The landmark of this site is a tryptophan on a target helix, with an alanine, a methionine and a valine close by and charged residues around them: a glutamate and an aspartate, plus lysines on the helix and on a nearby strand. The target is a DUF4440 domain-containing protein from Hyphomicrobiales, and the binder is a nanobody. The structures and binding effects described here are all calculated; none has been measured.

Target sequence: MRYFLASFCFIALVIGAGEPAGAQTAQASIEANNADFVDKFAAKDAKGLAQHYTEDAVAFPPNENRVAGRESVQKMWQSWIDAGLTDLTLKAAQVEESGNLAYEEGTYSIKIPGKDGKTSEEIGKYIVVWKKGDDGEWRLHRDIWNTNPAK

Starting nanobody sequence: QVQLVESVGGLVQPGDSLRLSCAASGPDLSFYNFAWFRQVPGKEREFVSHISSDGRTKYADSVEGRFTISRDSAKRTVYLQMNTLAPEDTAAYYCAAAPFGFIFSDDNDGGVSWGQGTLVTVSS

Computed backbone of the complex, before any changes:
Amino acid sequence: MRYFLASFCFIALVIGAGEPAGAQTAQASIEANNADFVDKFAAKDAKGLAQHYTEDAVAFPPNENRVAGRESVQKMWQSWIDAGLTDLTLKAAQVEESGNLAYEEGTYSIKIPGKDGKTSEEIGKYIVVWKKGDDGEWRLHRDIWNTNPAK
Amino acid sequence: QVQLVESVGGLVQPGDSLRLSCAASGPDLSFYNFAWFRQVPGKEREFVSHISSDGRTKYADSVEGRFTISRDSAKRTVYLQMNTLAPEDTAAYYCAAAPFGFIFSDDNDGGVSWGQGTLVTVSS
Repeated sequence: MRYFLASFCFIALVIGAGEPAGAQTAQASIEANNADFVDKFAAKDAKGLAQHYTEDAVAFPPNENRVAGRESVQKMWQSWIDAGLTDLTLKAAQVEESGNLAYEEGTYSIKIPGKDGKTSEEIGKYIVVWKKGDDGEWRLHRDIWNTNPAK
Repeated sequence: QVQLVESVGGLVQPGDSLRLSCAASGPDLSFYNFAWFRQVPGKEREFVSHISSDGRTKYADSVEGRFTISRDSAKRTVYLQMNTLAPEDTAAYYCAAAPFGFIFSDDNDGGVSWGQGTLVTVSS
């Protein structure tokens, strides 16, 4: 009777600890945050918009001084809501993640009320630095944008 | 929606002073910029002065050194102090308000609120 010496071939079982489905990329989280941000704007919820920012966030609006802190960012968004801006859209084009930071390059559009119920459309582009907090939530940490030329 | 009401203007002599006020109503004016414009009948409205939400000011060359814009956030009021008035300062004066990011322009009236205007006459 011949017994073969079993060569222990260590099958390195690559336990594909696959990324948990649907929640793990910064891009997916950022896109979900942007969708909720648009919903909050449509609801005229400046407080809800501000909760998407970090507590020490800074916004850099075109032709204005920087706006520092979540409370001031909330007031900034409230002023645009009160002015009757509507139909915010956000479209992420590129997202790159490094640890607890990510940057997003994207485009936006928004409608601005004018005389006699007519509206105009502003289209522009942005860079956002996102920060992942200790609670695991991605928030806007630095937010800069400017407009495209008017059509 | 911000609503603006200018004070009553007046008839004055050359060299006189006059102070205009503009009462602003609305939920929160912390992120609003204010301006004064003026218009002579038959001419285009012209810029006079601007005050940003952080208190920075700008003046038209024709009024710099004679006019002073200021704001009082507690009273929700914007002021135009007009000194050394001359006949060429005769116009209807308009208060304007716009939120952050809006430029005051006759060509872009989106998001800008205007007062009804008040007449200032400097006798010739």

Residues are counted straight along each chain, so the nanobody numbers do not follow an antibody scheme. The landmark is the target's Trp80. In the starting model, the binder's CDR3 does most of the work: Pro99 rests against the target's Ser79, Trp80 and Ala83, Phe100 sits by Glu64 and Val67 and makes a backbone hydrogen bond to Trp80, and Phe102 covers Leu85 and Ile112. From CDR1, the binder's Phe31 reaches the target's Val67, Ser72, Lys75 and Met76, Tyr32 lies on Ser79, and Asn33 hydrogen-bonds to Glu64. From CDR2, Asp54 hydrogen-bonds to the target's Asn65. This design is the first incumbent.

The first mutant is p.Asn108Asp + p.Gly110Tyr, both late in CDR3. Under this pair, predicted affinity for the target goes up, and the mutant becomes the incumbent. Residue 108 has no steady target contact before or after. Gly110 has only a marginal touch on the target's Ile112, Pro113 and Gly114, whereas Tyr110 lies against all three and also reaches Lys118, Thr119 and Ser120. The added aromatic surface probably helps, though the two swaps are not separated here.

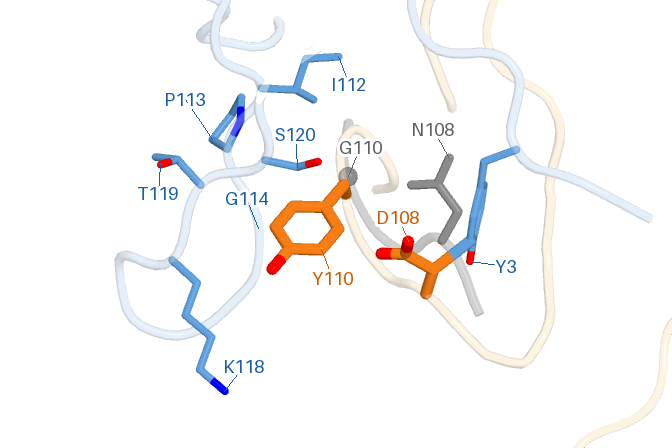
Close-up of p.Asn108Asp + p.Gly110Tyr, with the old side chains gray, the new ones orange and the target's residues, including Ile112, Pro113, Lys118 and Thr119, blue. Only one of the repeated predictions is pictured each time, with dashes for its possible hydrogen bonds; the text follows the consensus of the predictions, so the two can differ.

Next comes p.Phe100Ile, in the middle of the interface. For this variant, the predicted strength of binding persists, so the incumbent stays. The incumbent's Phe100 touches the target's Pro61, Glu64, Val67 and Met76. Ile100 keeps Glu64 and Met76 but gives up Pro61 and Val67, and the backbone hydrogen bond to Trp80 survives. A smaller nonpolar side chain seems to be enough here.

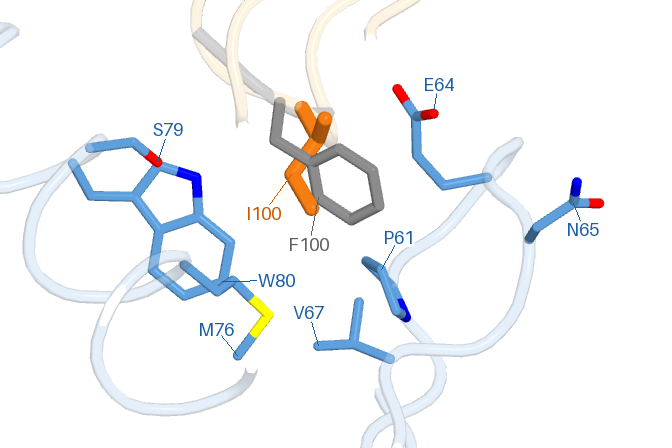
Close-up of p.Phe100Ile beside the target's Pro61, Glu64, Val67, Met76 and Trp80.

At the same position, the p.Phe100Met mutant is thought to leave this binder just as able to bind the target, and the incumbent is unchanged. Met100 loses only the contact with the target's Pro61; it keeps Glu64, Val67, Met76 and the backbone hydrogen bond to Trp80. As with isoleucine, the likely reason is that the side chain remains nonpolar.

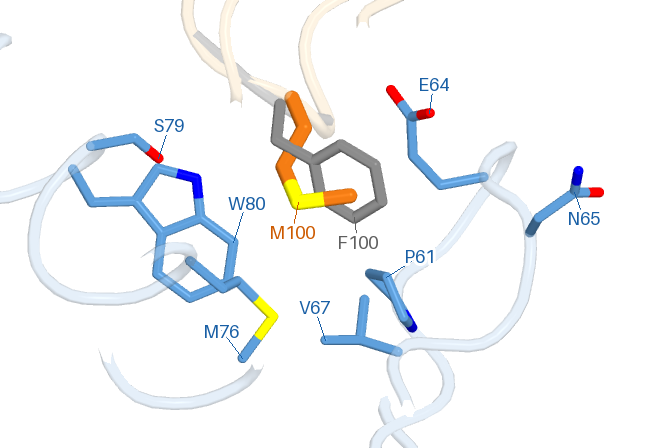
Close-up of p.Phe100Met beside the target's Pro61, Glu64, Val67, Met76 and Trp80.

The next mutant, p.Phe31Met + p.Tyr32Phe + p.Phe100Ile, combines two CDR1 swaps with one in CDR3. If all three are made, binding to the target is predicted to be better, and the mutant becomes the incumbent. Met31 keeps the target's Ser72, Lys75 and Met76 but leaves Val67. Tyr32 gives up a side-chain hydrogen bond to the backbone of the target's Ser79, while Phe32 still covers Ser79 and adds Ala83. Since p.Phe100Ile alone made no clear difference, the gain may come from the CDR1 swaps or from the combination; the two CDR1 swaps are not told apart.

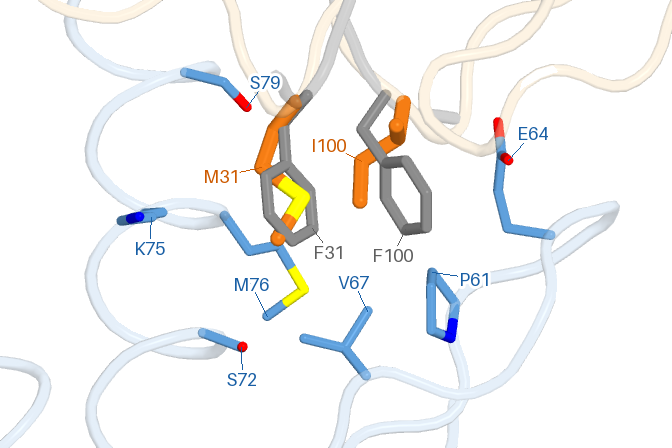
Close-up of p.Phe31Met and p.Phe100Ile from the triple mutant, near the target's Glu64, Val67, Ser72, Lys75 and Met76.

The p.Phe32Tyr + p.Ile100Ser mutant puts a hydroxyl at both positions. Under this pair, the predicted affinity of the binder moves sharply downward, and the incumbent stays. Tyr32 regains the hydrogen bond to the backbone of the target's Ser79 but loses Ala83. Ser100 keeps Glu64 and the backbone hydrogen bond to Trp80 but no longer touches Met76. Elsewhere, the binder's Gln1 loses its backbone pairing with the target's Asp82. Small, polar serine is probably a poor match for Met76, though the share of each swap is unknown.

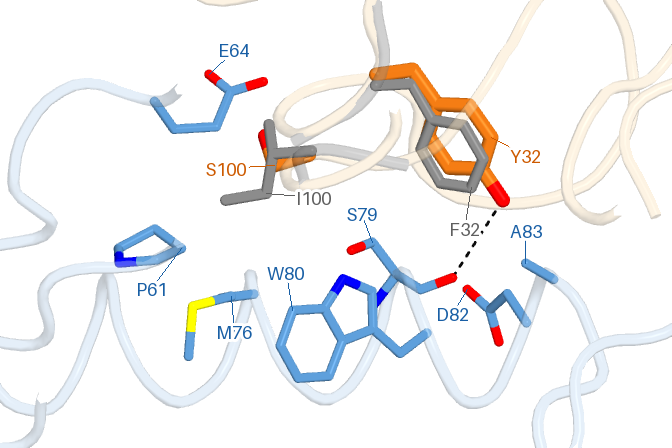
Close-up of p.Phe32Tyr + p.Ile100Ser near the target's Glu64, Met76, Ser79, Trp80 and Ala83.

Three CDR3 swaps come together in p.Ile100Leu + p.Ile103Gln + p.Gly111Asn. It seems, from the modelling, that this mutant binds the target less strongly than the incumbent, which is kept. Leu100 loses the target's Met76, and Gln103 has only a glancing touch on Asn63 and Glu64 where Ile103 lay against Asn63. Gly111 pairs with the target's Pro113 backbone to backbone, whereas Asn111 reaches that backbone with its side chain. The binder's Phe32 and Pro99 also come away from the target's Ser79. The loss cannot be pinned on any one swap.

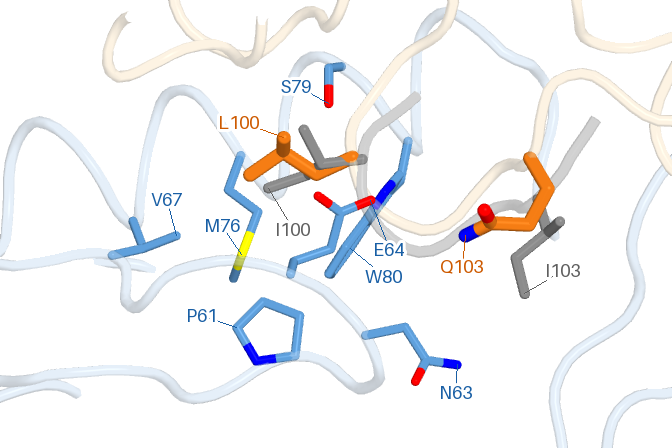
Close-up of p.Ile100Leu and p.Ile103Gln from the triple mutant, near the target's Asn63, Glu64, Met76 and Trp80.

The p.Tyr110Leu mutant returns to the end of CDR3. Under this swap, predicted affinity for the target holds steady, and the incumbent remains. Tyr110 touches the target's Ile112, Gly114, Lys118, Thr119 and Ser120; Leu110 keeps only Ile112 and Ser120. Meanwhile, the binder's Asp107 and Asp108 gain backbone hydrogen bonds to the target's Lys115, which may offset the loss.

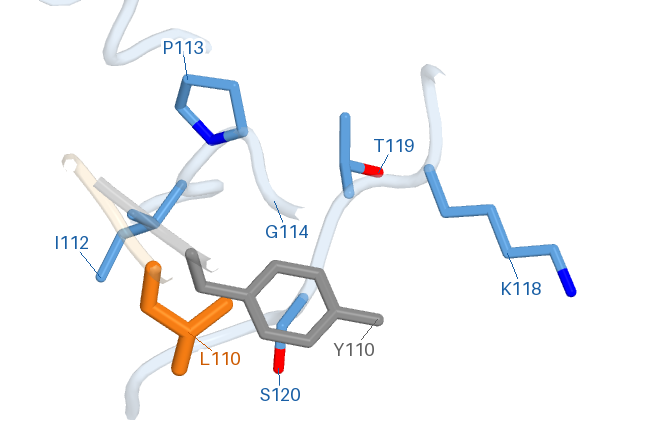
Close-up of p.Tyr110Leu against the target's Ile112, Gly114, Lys118, Thr119 and Ser120.

In CDR1, p.Asp28Asn exchanges an acid for its neutral amide. For this variant, the predicted strength of binding shrinks, and the incumbent stays. Asp28 has only slight contact with the target's Lys75 and Asp82. Asn28 lies against Lys75 and hydrogen-bonds to its backbone, so the contact list improves while the prediction worsens. Losing a negative charge close to a lysine is a plausible reason.

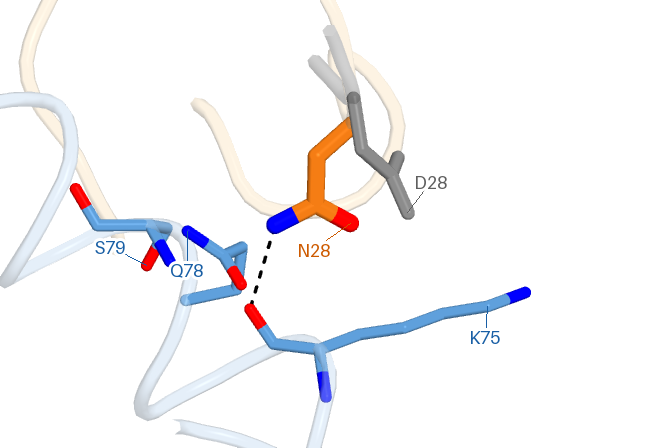
Close-up of p.Asp28Asn near the target's Lys75, Gln78 and Ser79.

The p.Phe34Val mutant changes a CDR1 residue that has no steady target contact before or after. It is thought to leave this binder better able to bind the target, and it becomes the incumbent. The changes appear elsewhere: the binder's Val2 now touches the target's Asp82, and Asp108 pairs with the backbone of Lys115 and forms a salt bridge with Lys118, while Ile103 leaves Asn63. The new salt bridge may contribute, but how residue 34 would bring it about is not clear from the contacts.

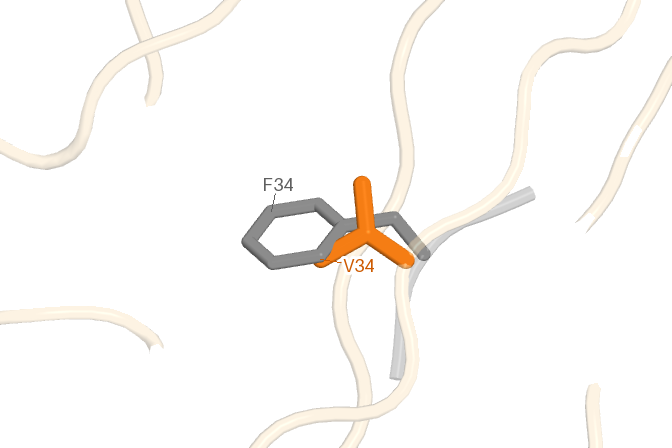
Close-up of p.Phe34Val, with no target residue near enough to be drawn.

In CDR2, p.Asp54Gly removes a side chain. If this swap is made, binding to the target is predicted to be comparable, so the incumbent stays. Asp54 hydrogen-bonds to the target's Asn65, and Gly54 hardly meets it. The binder's Asp28 gains a salt bridge with the target's Lys75, which may compensate.

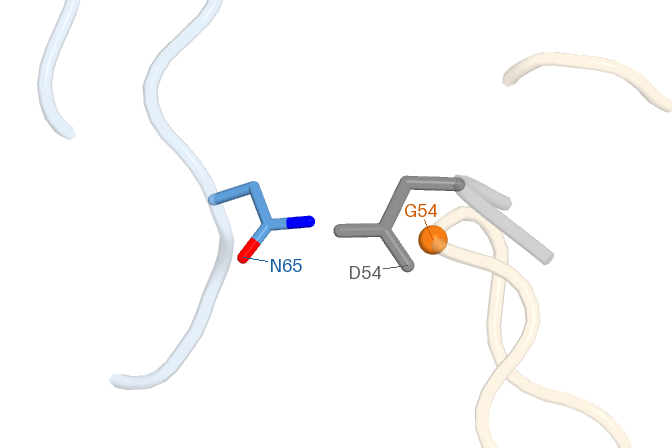
Close-up of p.Asp54Gly beside the target's Asn65.

At the start of CDR3, p.Ala98Leu enlarges a residue that has no steady target contact in either form. Under this swap, the predicted affinity of the binder does not move, and the incumbent is kept. With no target contact to gain or lose here, a neutral result is unsurprising.

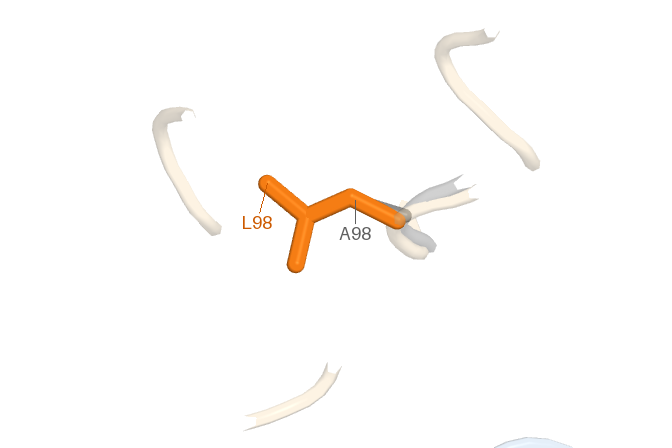
Close-up of p.Ala98Leu, with no target residue near enough to be drawn.

The p.Phe32Tyr + p.Phe102Val + p.Asp108Trp mutant spans CDR1 and CDR3. It seems, again by prediction, that it binds the target less strongly than the incumbent, which stays. Tyr32 adds a hydrogen bond to the backbone of the target's Ser79. Val102 keeps Ile112 but drops Leu85, and Trp108 loses both the backbone pairing with Lys115 and the salt bridge with Lys118. An uncharged tryptophan cannot replace that salt bridge, which may be part of the cost, but the three swaps are not separated.

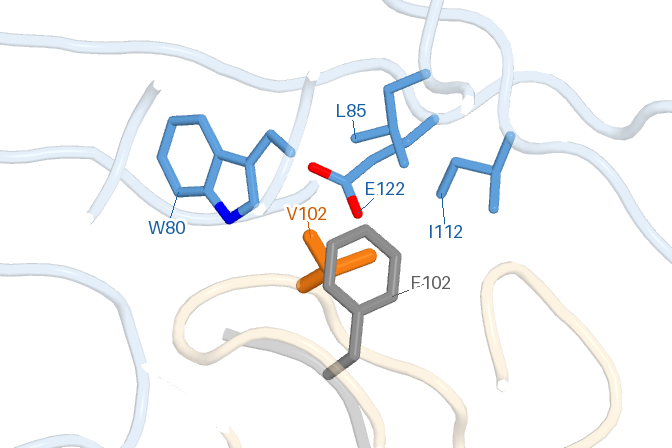
Close-up of p.Phe102Val from the triple mutant, near the target's Trp80, Leu85, Ile112 and Glu122.

The p.Ile100Phe + p.Tyr110Gly mutant restores the starting residue at both positions. Under this pair, predicted affinity for the target goes down, and the incumbent stays. Phe100 regains the target's Pro61 and Val67, and its backbone now hydrogen-bonds to Ser79 as well as Trp80. Gly110 keeps only a faint touch on Ile112 and Pro113, and the binder's Asp108 loses its links to Lys115 and Lys118. The missing side chain at 110 is the likelier cause, though neither swap is tested alone in this background.

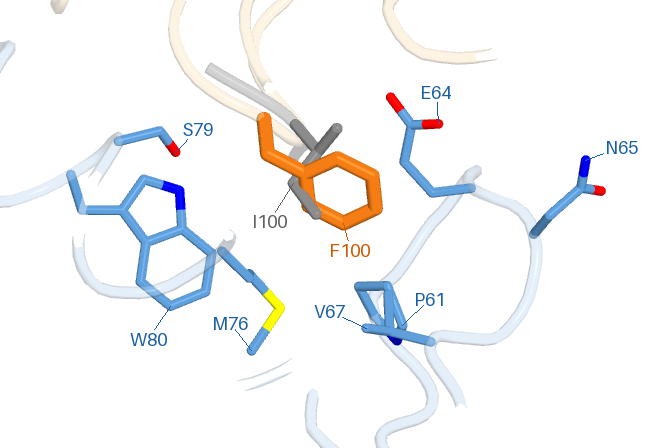
Close-up of p.Ile100Phe from the double mutant, near the target's Pro61, Glu64, Val67, Met76 and Trp80.

The p.Ile103Thr mutant puts a smaller, more polar residue in CDR3. For this variant, the predicted strength of binding persists, and the incumbent is unchanged. Neither Ile103 nor Thr103 has a steady target contact, which fits the result. The binder's Asp109 does gain contact with the target's Lys115, without a visible benefit.

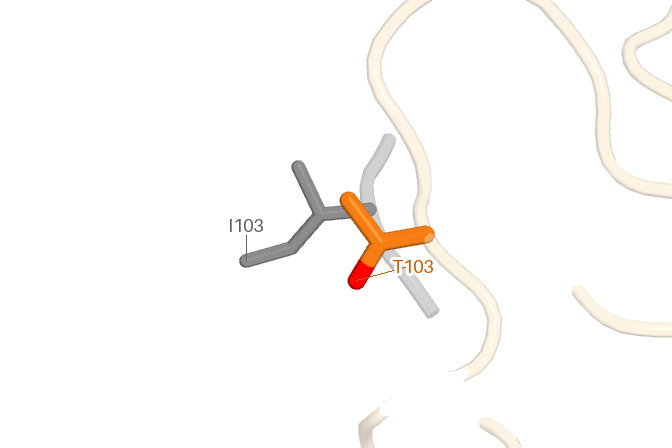
Close-up of p.Ile103Thr, with no target residue near enough to be drawn.

The p.Gly101Tyr mutant places a large aromatic residue in the middle of CDR3. It is thought to leave this binder less able to bind the target, and the incumbent stays. Tyr101 keeps the backbone hydrogen bond to the target's Glu64 and gains Pro62 and Glu122, including a hydrogen bond to Glu122. However, the neighboring Ile100 loses Met76 and its backbone hydrogen bond to Trp80. The bulk of tyrosine probably disturbs that neighbor, at a cost greater than the new contacts repay.

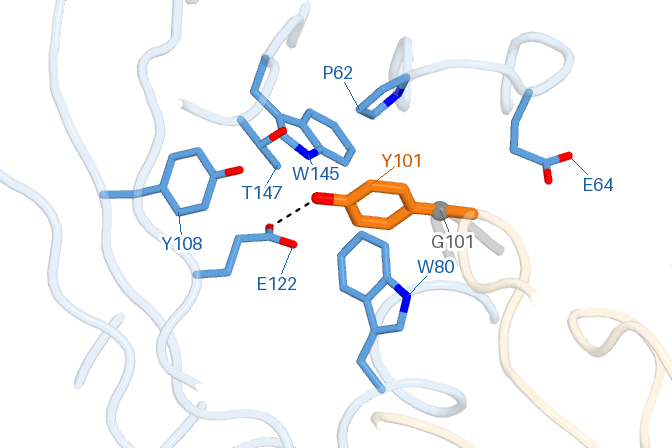
Close-up of p.Gly101Tyr near the target's Pro62, Glu64, Trp80 and Glu122.

The best design overall is therefore the p.Phe34Val mutant, which also carries the earlier accepted swaps: p.Phe31Met, p.Tyr32Phe, p.Phe100Ile, p.Asn108Asp and p.Gly110Tyr. It is predicted to bind far better than the starting nanobody, and its modelled interface is a confident one.

Final nanobody sequence: QVQLVESVGGLVQPGDSLRLSCAASGPDLSMFNVAWFRQVPGKEREFVSHISSDGRTKYADSVEGRFTISRDSAKRTVYLQMNTLAPEDTAAYYCAAAPIGFIFSDDDDYGVSWGQGTLVTVSS

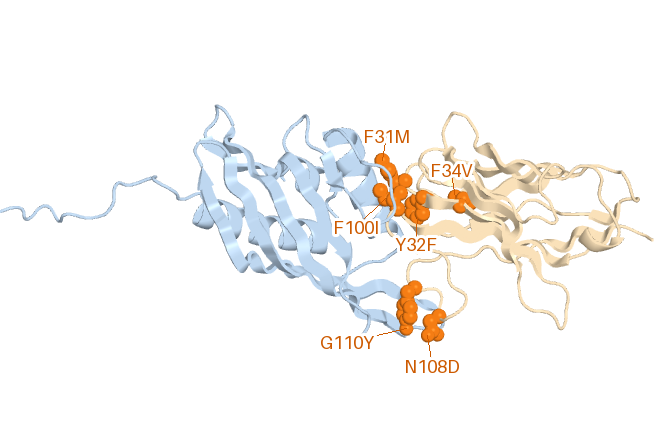
The whole final complex, with the target pale blue, the binder pale orange and the side chains that differ from the start shown as orange spheres.

What this target wants, as far as the predictions go, is a nonpolar center with acids placed near its lysines. Binder position 100, by the target's Met76 and Trp80, favors a nonpolar side chain: phenylalanine, isoleucine and methionine are about equal in the one background where they are compared, while serine appears only in a much weaker pair. Position 101 is best left as glycine. At position 110, a side chain with some reach is favored over glycine; tyrosine and leucine do equally well, so the ring is not essential. Phenylalanine at 32 looks preferable to tyrosine, and aspartate at 108, facing Lys115 and Lys118, looks useful, but both readings rest on combined swaps. Aspartate at 28, near Lys75, is worth keeping over asparagine. Valine at 34 helps without touching the target, a reminder that supporting residues matter too. Positions 54, 98 and 103 tolerate the single swaps tried. The main things to avoid are a polar residue at 100, bulk at 101 and the loss of negative charge near the lysines; a longer contact list alone is no guarantee of stronger predicted binding.